The target was large ribosomal subunit protein bL28.

Target sequence: MSRSCELTGKGVQSGNNVSHANNKTKRKFLPNLCNVTLISDALGQRFRLRVSAAALRSVEHRGGLDAFLLKADENELSMRARLLRRQIVKKAAEAA

Starting binder sequence: GEEEDESDEALERRTRRIIYEAVEDEEEAGAENHYIIIDKSASPRTRRLYRRYLRIFRRYRRQQ

Folding the sequences together gives this model.
């Protein structure tokens, strides 16, 4: 069963470095997947996804799913995320 | 390209549906970690509606 981030395509990274200082709290933000519901205002839909903590932080930093997708490099995105970005761009072009 | 504005009624229906679905996702997750991320680039009116329906549906859930 594959455990890859649905936004970036990255799999669960090795936990070999779990013993680092961040291990003191027993709380792990190493590349584990988080269950999230991301709302795309541009598409008018919600998406329930499993994403890496790094991707989630990027989404939050950029202010949401739409901004995350539009600002990301193509090679940072999973195939599914690339399709979502294309839909957002298409919808924005139709609205113009 | 003429004006393309979503009516207030259409905006309310869309935001209500979206948040209803998101709260269902939250309910299905139960006590496990589940995050709902509202798009902050949406207009202030749209964000207000998202937050309003989120409160409504979460309150309704608690009363059951």
């Amino acid at each position: 069963m594959s455990r890859s981030c649905e936004l970036t395509g990255k799999g669960v990274q090795s936990g070999n470095n779990v013993s680092h200082a961040n291990n003191k709290t027993k709380r792990k933000f190493l590349p584990n997947l988080c269950n999230v519901t991301l709302i795309s205002d541009a598409l008018g839909q919600r998406f329930r996804l499993r994403v890496s903590a790094a991707a989630l932080r990027s989404v939050e930093h950029r202010g949401g799913l739409d901004a995350f997708l539009l600002k990301a490099d193509e090679n940072e995105l999973s195939m599914r995320a690339r399709l979502l970005r294309r839909q957002i761009v298409k919808k924005a072009a139709e609205a113009a | 390209g003429e004006e393309e504005d979503e009516s207030d009624e259409a905006l309310e229906r869309r935001t209500r549906r979206i948040i209803y679905e998101a709260v269902e996702d939250e309910e299905e997750a139960g006590a496990e970690n589940h995050y709902i991320i509202i798009d902050k680039s949406a207009s202030p009116r749209t964000r207000r509606l998202y937050r309003r329906y989120l409160r409504i549906f979460r309150r309704y859930r608690r009363q059951q």

All structures and effects described here were obtained by computation, and none was measured experimentally.

Tighter binding to the target was computed for the first mutant, E2→A + I19→M, than for the starting binder. Binder position 2, in a loop, made no lasting contact as either residue. In the first helix, I19 had only grazed target I39, whereas M19 rested against it, and binder Y35 gained a contact with target C34. The longer, flexible methionine may have reached this hydrophobic surface more easily, although the edits were not tested separately. Both were carried forward, and the mutant became the incumbent, the best design so far.

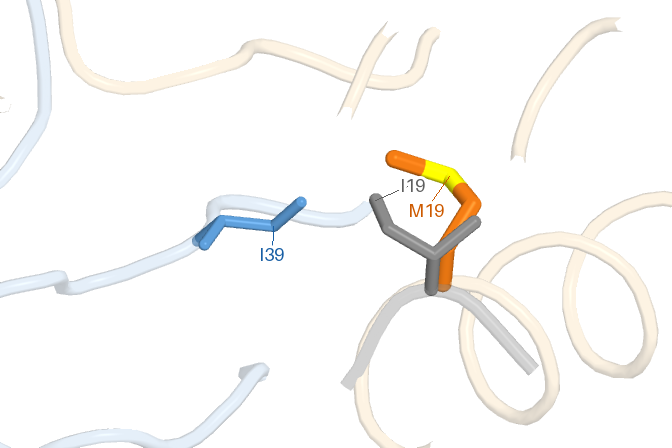
The I19→M edit beside target I39, with the old side chain in gray, the new one in orange and the target in blue. Dashes in these pictures mark polar contacts in a single prediction; the text follows the consensus of the predictions, so the two can differ.

I18→A + E21→F likely disfavored complex formation, and by a wide margin. In the incumbent, these first-helix residues lay against the target, I18 on I39 and G44, and E21 on R46. The mutant could not be placed reliably on the target, so its contacts were unknown. Alanine removed most of a hydrophobic side chain, and phenylalanine removed the charge that had formed a salt bridge with target R46. Either loss could have mattered, and neither edit was kept.

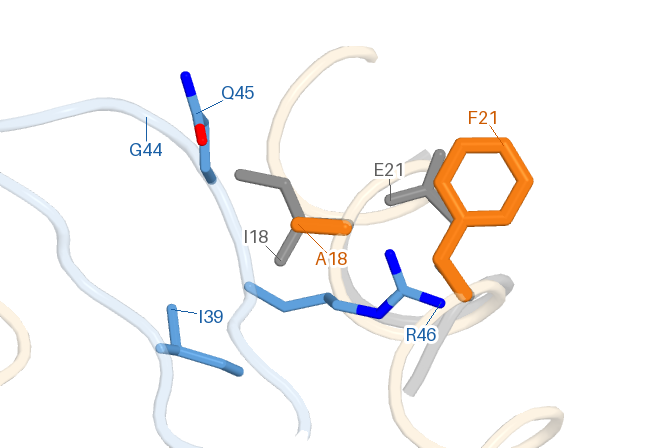
The I18→A and E21→F edits, with target I39, G44, Q45 and R46.

The predicted effect of K40→R + L54→F on affinity was strongly detrimental. Binder K40, in a loop, had leaned on target G63 and shared a backbone hydrogen bond with it, while L54, in the second helix, had no persistent partner on the target. No dependable binding mode emerged for the mutant. Since arginine preserves both the charge and the backbone groups of lysine, the old contacts did not explain the loss. The incumbent was retained.

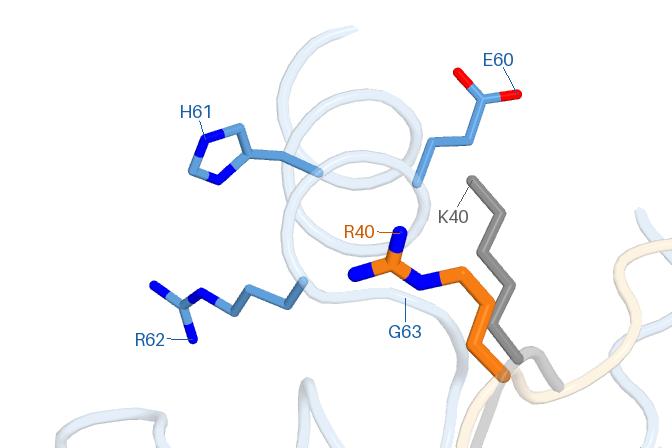
The K40→R edit near target E60, H61, R62 and G63.

Much weaker binding was computed for R17→M + A22→L, and the pair was discarded. Both positions lay in the binder's first helix, where R17 had brushed target G44 and A22 had sat against target T37. The modelled complex was too uncertain to supply new contacts. Leucine may have been too large for the space that alanine occupied against the target strand, but the loss of the arginine could also have contributed.

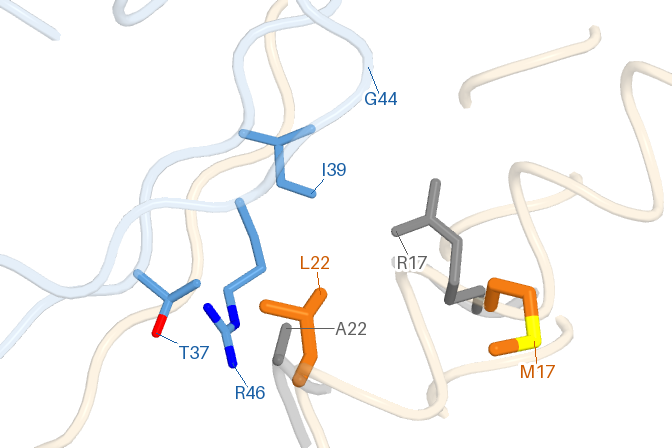
The A22→L and R17→M edits, with target T37, I39, G44 and R46.

D39→P likely favored complex formation. Binder D39, in the loop following the strand, had made a hydrogen bond to the backbone of target D66, but in doing so had held two negative charges close together. Proline lay against target I39 instead. Binder S41 gained a backbone hydrogen bond with target G63, while binder I37 lost one with target I39. Relief of charge repulsion, a new nonpolar contact and a stiffer loop plausibly outweighed the lost bonds. This mutant became the incumbent, carrying A2, M19 and P39.

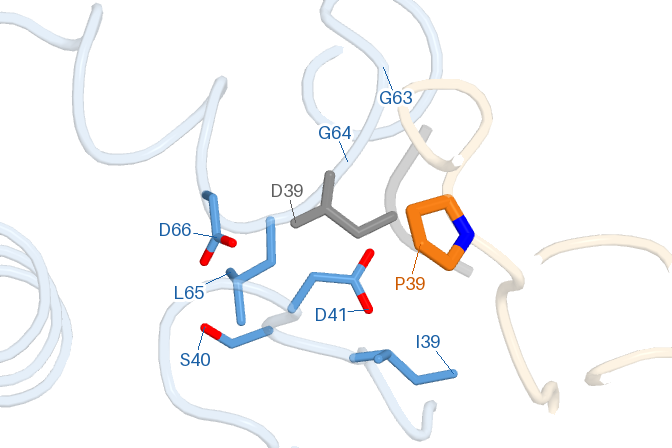
The D39→P edit among target residues including I39, G63 and D66.

For E21→F + K40→R, the expected effect on affinity was severely detrimental. Binder E21 had lain along target R46 and binder K40 against target G63, but the mutant found no well-defined position on the target. Removing an acid from beside an arginine was a possible cause. However, each edit had so far appeared only in combination, so the loss could be assigned to neither. The incumbent stood.

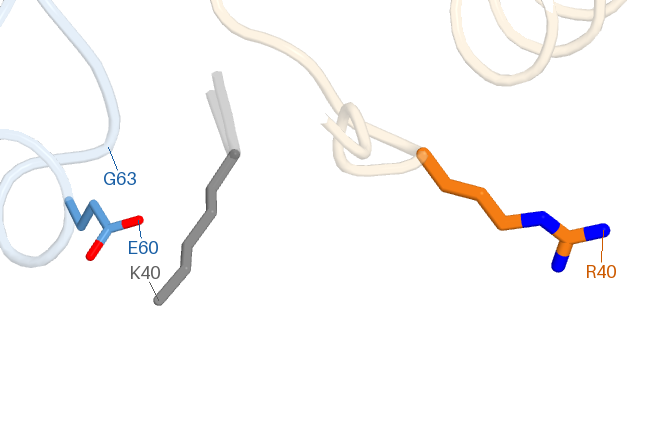
The K40→R edit, with target E60 and G63.

Essentially unaltered binding was computed for I18→A + K40→R. Where binder I18 had covered target I39 and G44, alanine only skimmed I39 and R46. Binder R40 kept the contacts with target G63 and added hydrogen bonds to the backbone of target E60 and H61. Elsewhere, binder M19 settled against target I39, and binder E32 formed a hydrogen bond with target N35. These gains may have offset the smaller hydrophobic contact, but the mutant did not displace the incumbent.

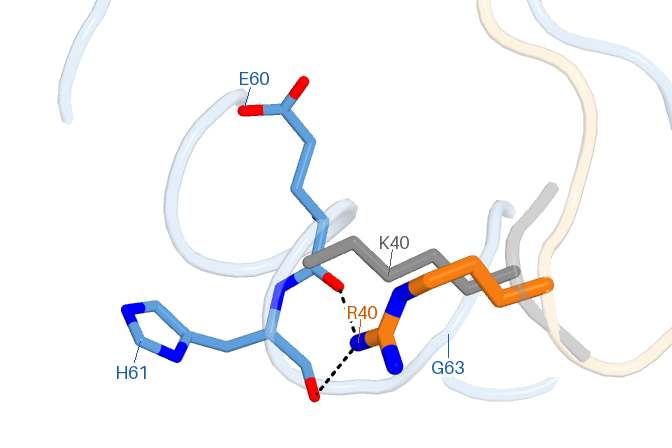
The K40→R edit alongside target E60, H61 and G63.

K40→R + L54→F, now applied to the incumbent containing P39, likely disfavored complex formation. Binder R40 reproduced the contacts of lysine with target G63, without the additional hydrogen bonds seen in the preceding mutant, and F54, like L54, had no stable contact with the target. The contacts therefore left the decline unexplained. An effect of the aromatic ring on the binder's own fold was conceivable but unproven, and the edits were dropped.

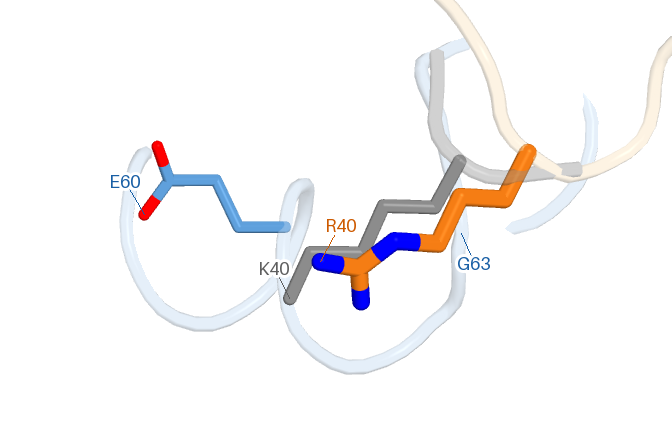
The K40→R edit in the vicinity of target E60 and G63.

No appreciable effect on affinity was expected from E21→F + E27→A. Binder F21 lay against target R46 as glutamate had, and position 27, in the same helix, engaged the target in neither form. An aromatic ring can associate favorably with arginine, which may have made it an adequate substitute. The result suggested that F21 was not sufficient to explain the earlier losses in mutants containing it. With no clear gain, the incumbent was kept.

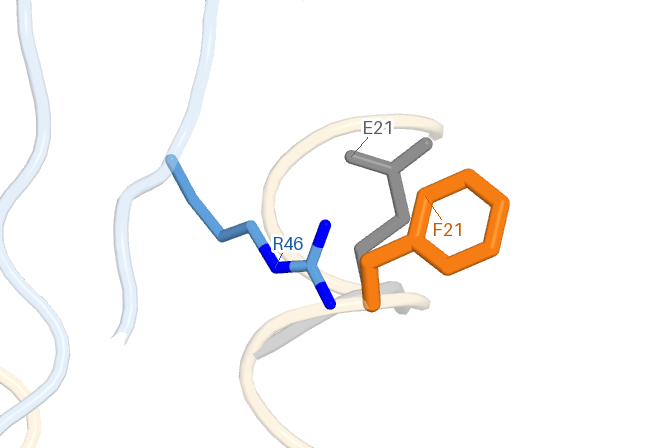
The E21→F edit beside target R46.

Far weaker binding was computed for I18→A alone. The contact of binder I18 with target I39 and G44 gave way to a complex with no trustworthy arrangement. This single edit isolated the contribution of the isoleucine, whose branched side chain presumably buried nonpolar surface that a methyl group could not reach. It also implied that R40 had compensated in I18→A + K40→R, perhaps through its extra hydrogen bonds. The incumbent kept I18.

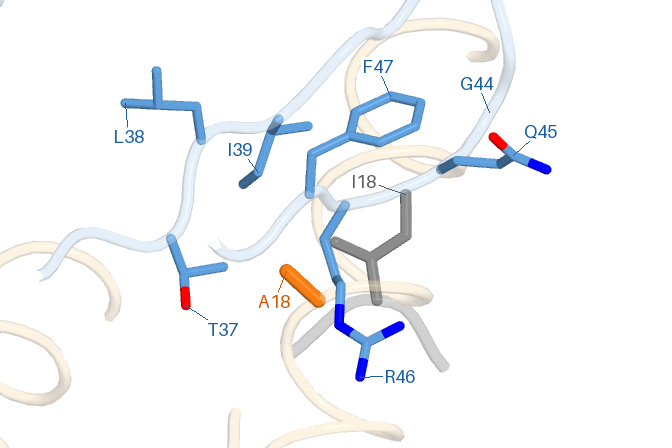
The I18→A edit facing target residues including I39, G44, Q45 and R46.

E3→D + I18→A likely disfavored complex formation to a large degree and was not adopted. Binder E3, in the loop at the amino terminus, had made no sustained contact with the target, and the mutant could not be positioned with any certainty. Since I18→A had produced a large predicted loss by itself, the simplest reading was that shortening a distant acid did nothing to replace the contact with target I39 and G44.

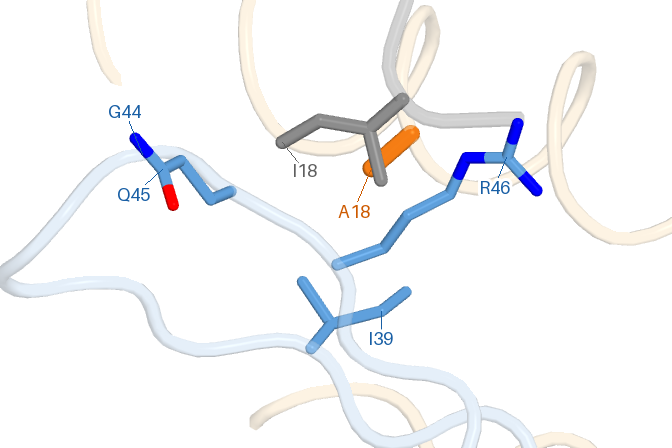
The I18→A edit, with target I39, G44, Q45 and R46.

The modelled effect of N33→L + A42→K on affinity was highly detrimental. In the loops on either side of the binder's strand, N33 had lightly touched target N35, and A42 target D41. Neither replacement held a contact, so the lysine formed no lasting salt bridge with that aspartate. Binder S41 instead gained a hydrogen bond to target D41 and lost its backbone bond with target G63. This exchange suggested an unfavorable shift of the loop, although the responsible edit was not identified. Both were rejected.

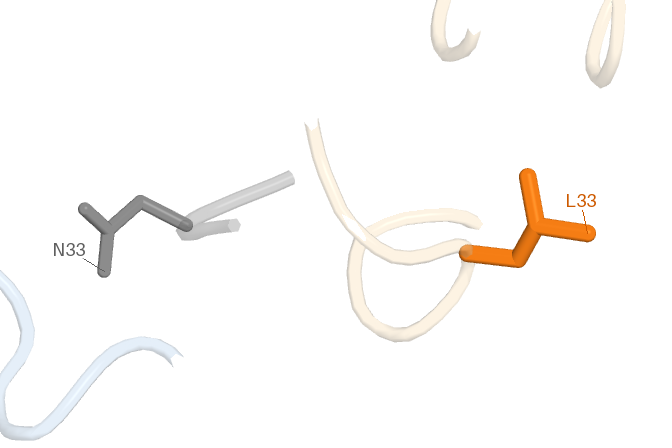
The N33→L edit, with no target residue near enough to be drawn.

Greatly weakened binding was computed for I18→R + E28→N. Binder I18 had rested on target I39 and G44, and binder E28, farther along the first helix, had formed a salt bridge with target R48. The prediction gave no reliable view of the new contacts. One edit put a charge at a nonpolar contact and the other removed a charge from an ion pair, so either or both could have been costly. The incumbent remained.

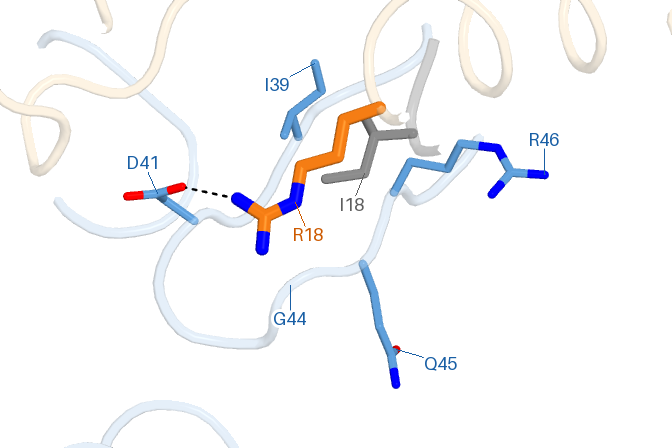
The I18→R edit near target I39, D41, G44, Q45 and R46.

A2→L + I36→E likely disfavored complex formation strongly, and neither edit was retained. Binder A2 had been in marginal contact with target A95, as had binder I36 with target T37, and the mutant's placement was unresolved. Such slight contacts did not account for the outcome. However, I36 lay between binder Y35 and I37, which both made backbone hydrogen bonds to a target strand, so glutamate may have disturbed that pairing or the binder's own core.

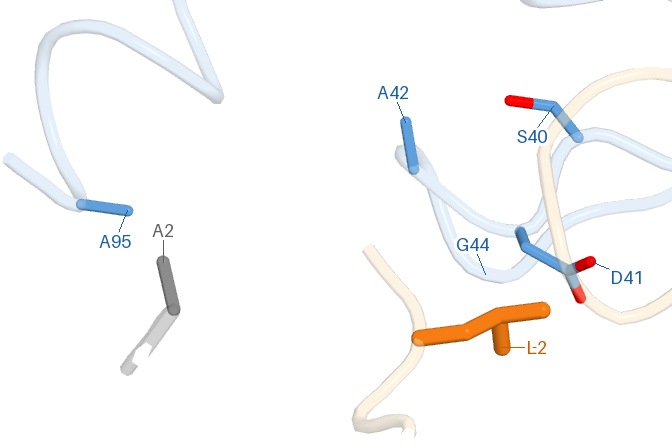
The A2→L edit, with target S40, D41, A42, G44 and A95.

The effect on affinity predicted for H34→F + P39→D was sharply detrimental. In the binder's strand, H34 had fitted against target N35, V36 and R48 and made a hydrogen bond to T37, while binder P39 had met target I39. No credible complex was obtained for the mutant. The phenylalanine ring lacked the hydrogen-bonding nitrogens of histidine, and aspartate reversed an earlier gain, presumably restoring the repulsion with target D66. The share due to F34 was unknown, and the incumbent was unchanged.

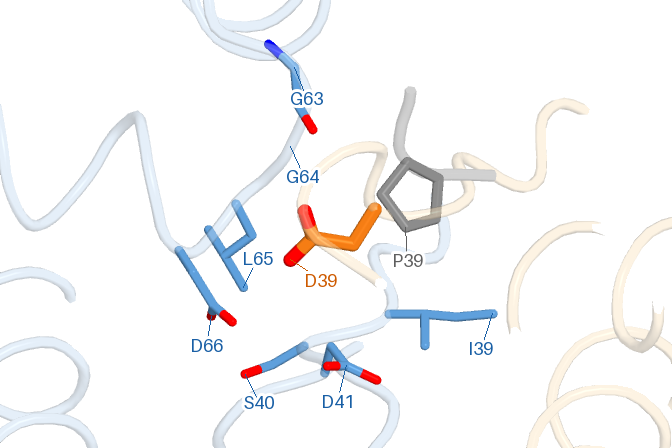
The P39→D edit among target residues including I39, G63 and D66.

Much weaker binding was computed for I18→E, which was set aside. The contact of binder I18 with target I39 and G44 had no identifiable successor, because the mutant lacked a settled binding mode. Burying a carboxylate against nonpolar surface carries a high desolvation cost, and nearby target R46 apparently did not compensate. Together with the alanine and arginine mutants, this pointed to a preference for hydrophobic bulk at position 18.

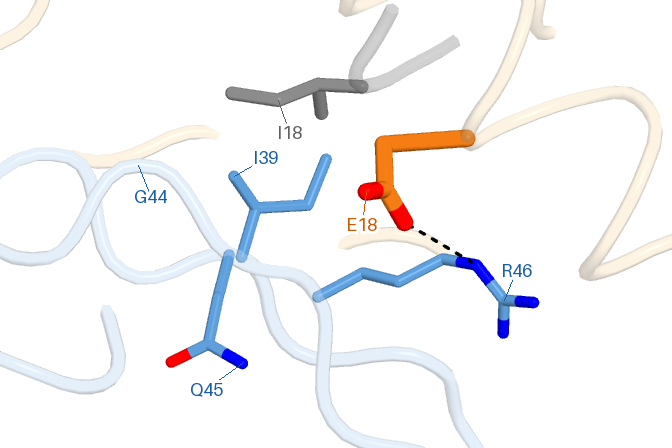
The I18→E edit opposite target I39, G44, Q45 and R46.

A22→Q likely disfavored complex formation by a large margin and was not carried forward. Binder A22 had nestled against target T37, whereas the glutamine mutant yielded no interpretable interface. Polar glutamine here and nonpolar leucine in an earlier pair had both accompanied large predicted losses. Size was therefore the likelier constraint, with the helix apparently approaching the target too closely to accommodate a longer side chain.

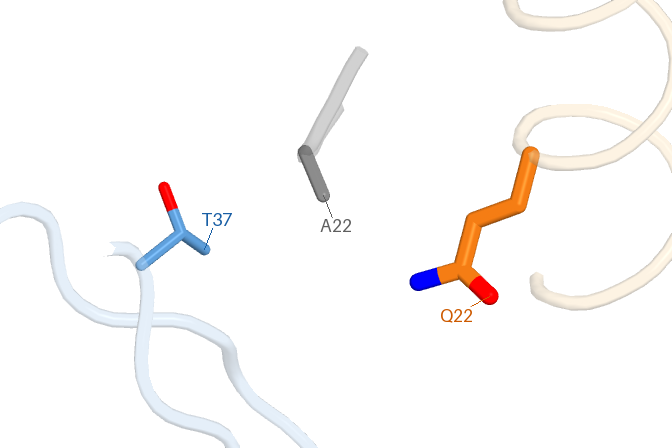
The A22→Q edit beside target T37.

The best design overall carried E2→A + I19→M + D39→P. It was predicted to bind far better than the starting binder, and its interface was modelled with confidence.

Final binder sequence: GAEEDESDEALERRTRRIMYEAVEDEEEAGAENHYIIIPKSASPRTRRLYRRYLRIFRRYRRQQ

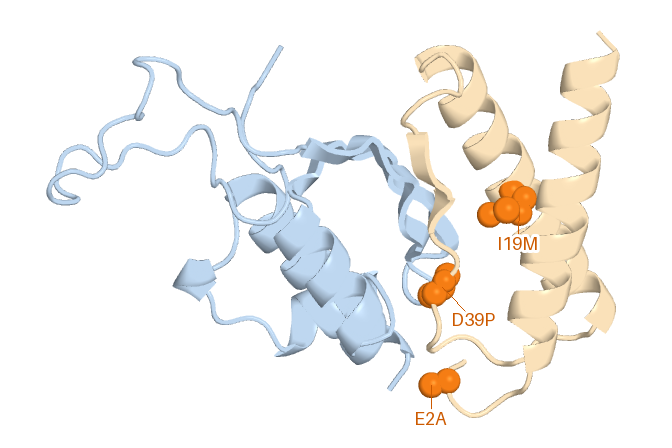
The whole final complex, with the target in pale blue, the binder in pale orange and the side chains introduced by E2→A, I19→M and D39→P as orange spheres.

Overall, the predictions favored a binder that paired its strand with the target's and laid a helix alongside. Binder Y35 and I37 supplied the backbone pairing at target N35 and T37 and covered neighboring nonpolar side chains, while H34 added a hydrogen bond to T37. Target I39 was surrounded by binder I18, P39 and Y50. Salt bridges joined binder R14, D25 and E28 to target D41, R46 and R48, respectively, although none was tested in isolation.

The clearest preferences in the binder were for a bulky hydrophobic residue at position 18, a small one at 22, and proline rather than aspartate at 39, with the backbone of K40 and S41 held against target G63. Methionine at 19 was favored only as part of a pair, position 21 could accept glutamate or phenylalanine in some settings, and arginine at 40 never improved on the incumbent. The predictions argued against charge or uncompensated truncation at 18, added bulk at 22 and an acid close to target D66, and, less conclusively, against edits to the strand and its flanking loops at 33, 34, 36 and 42.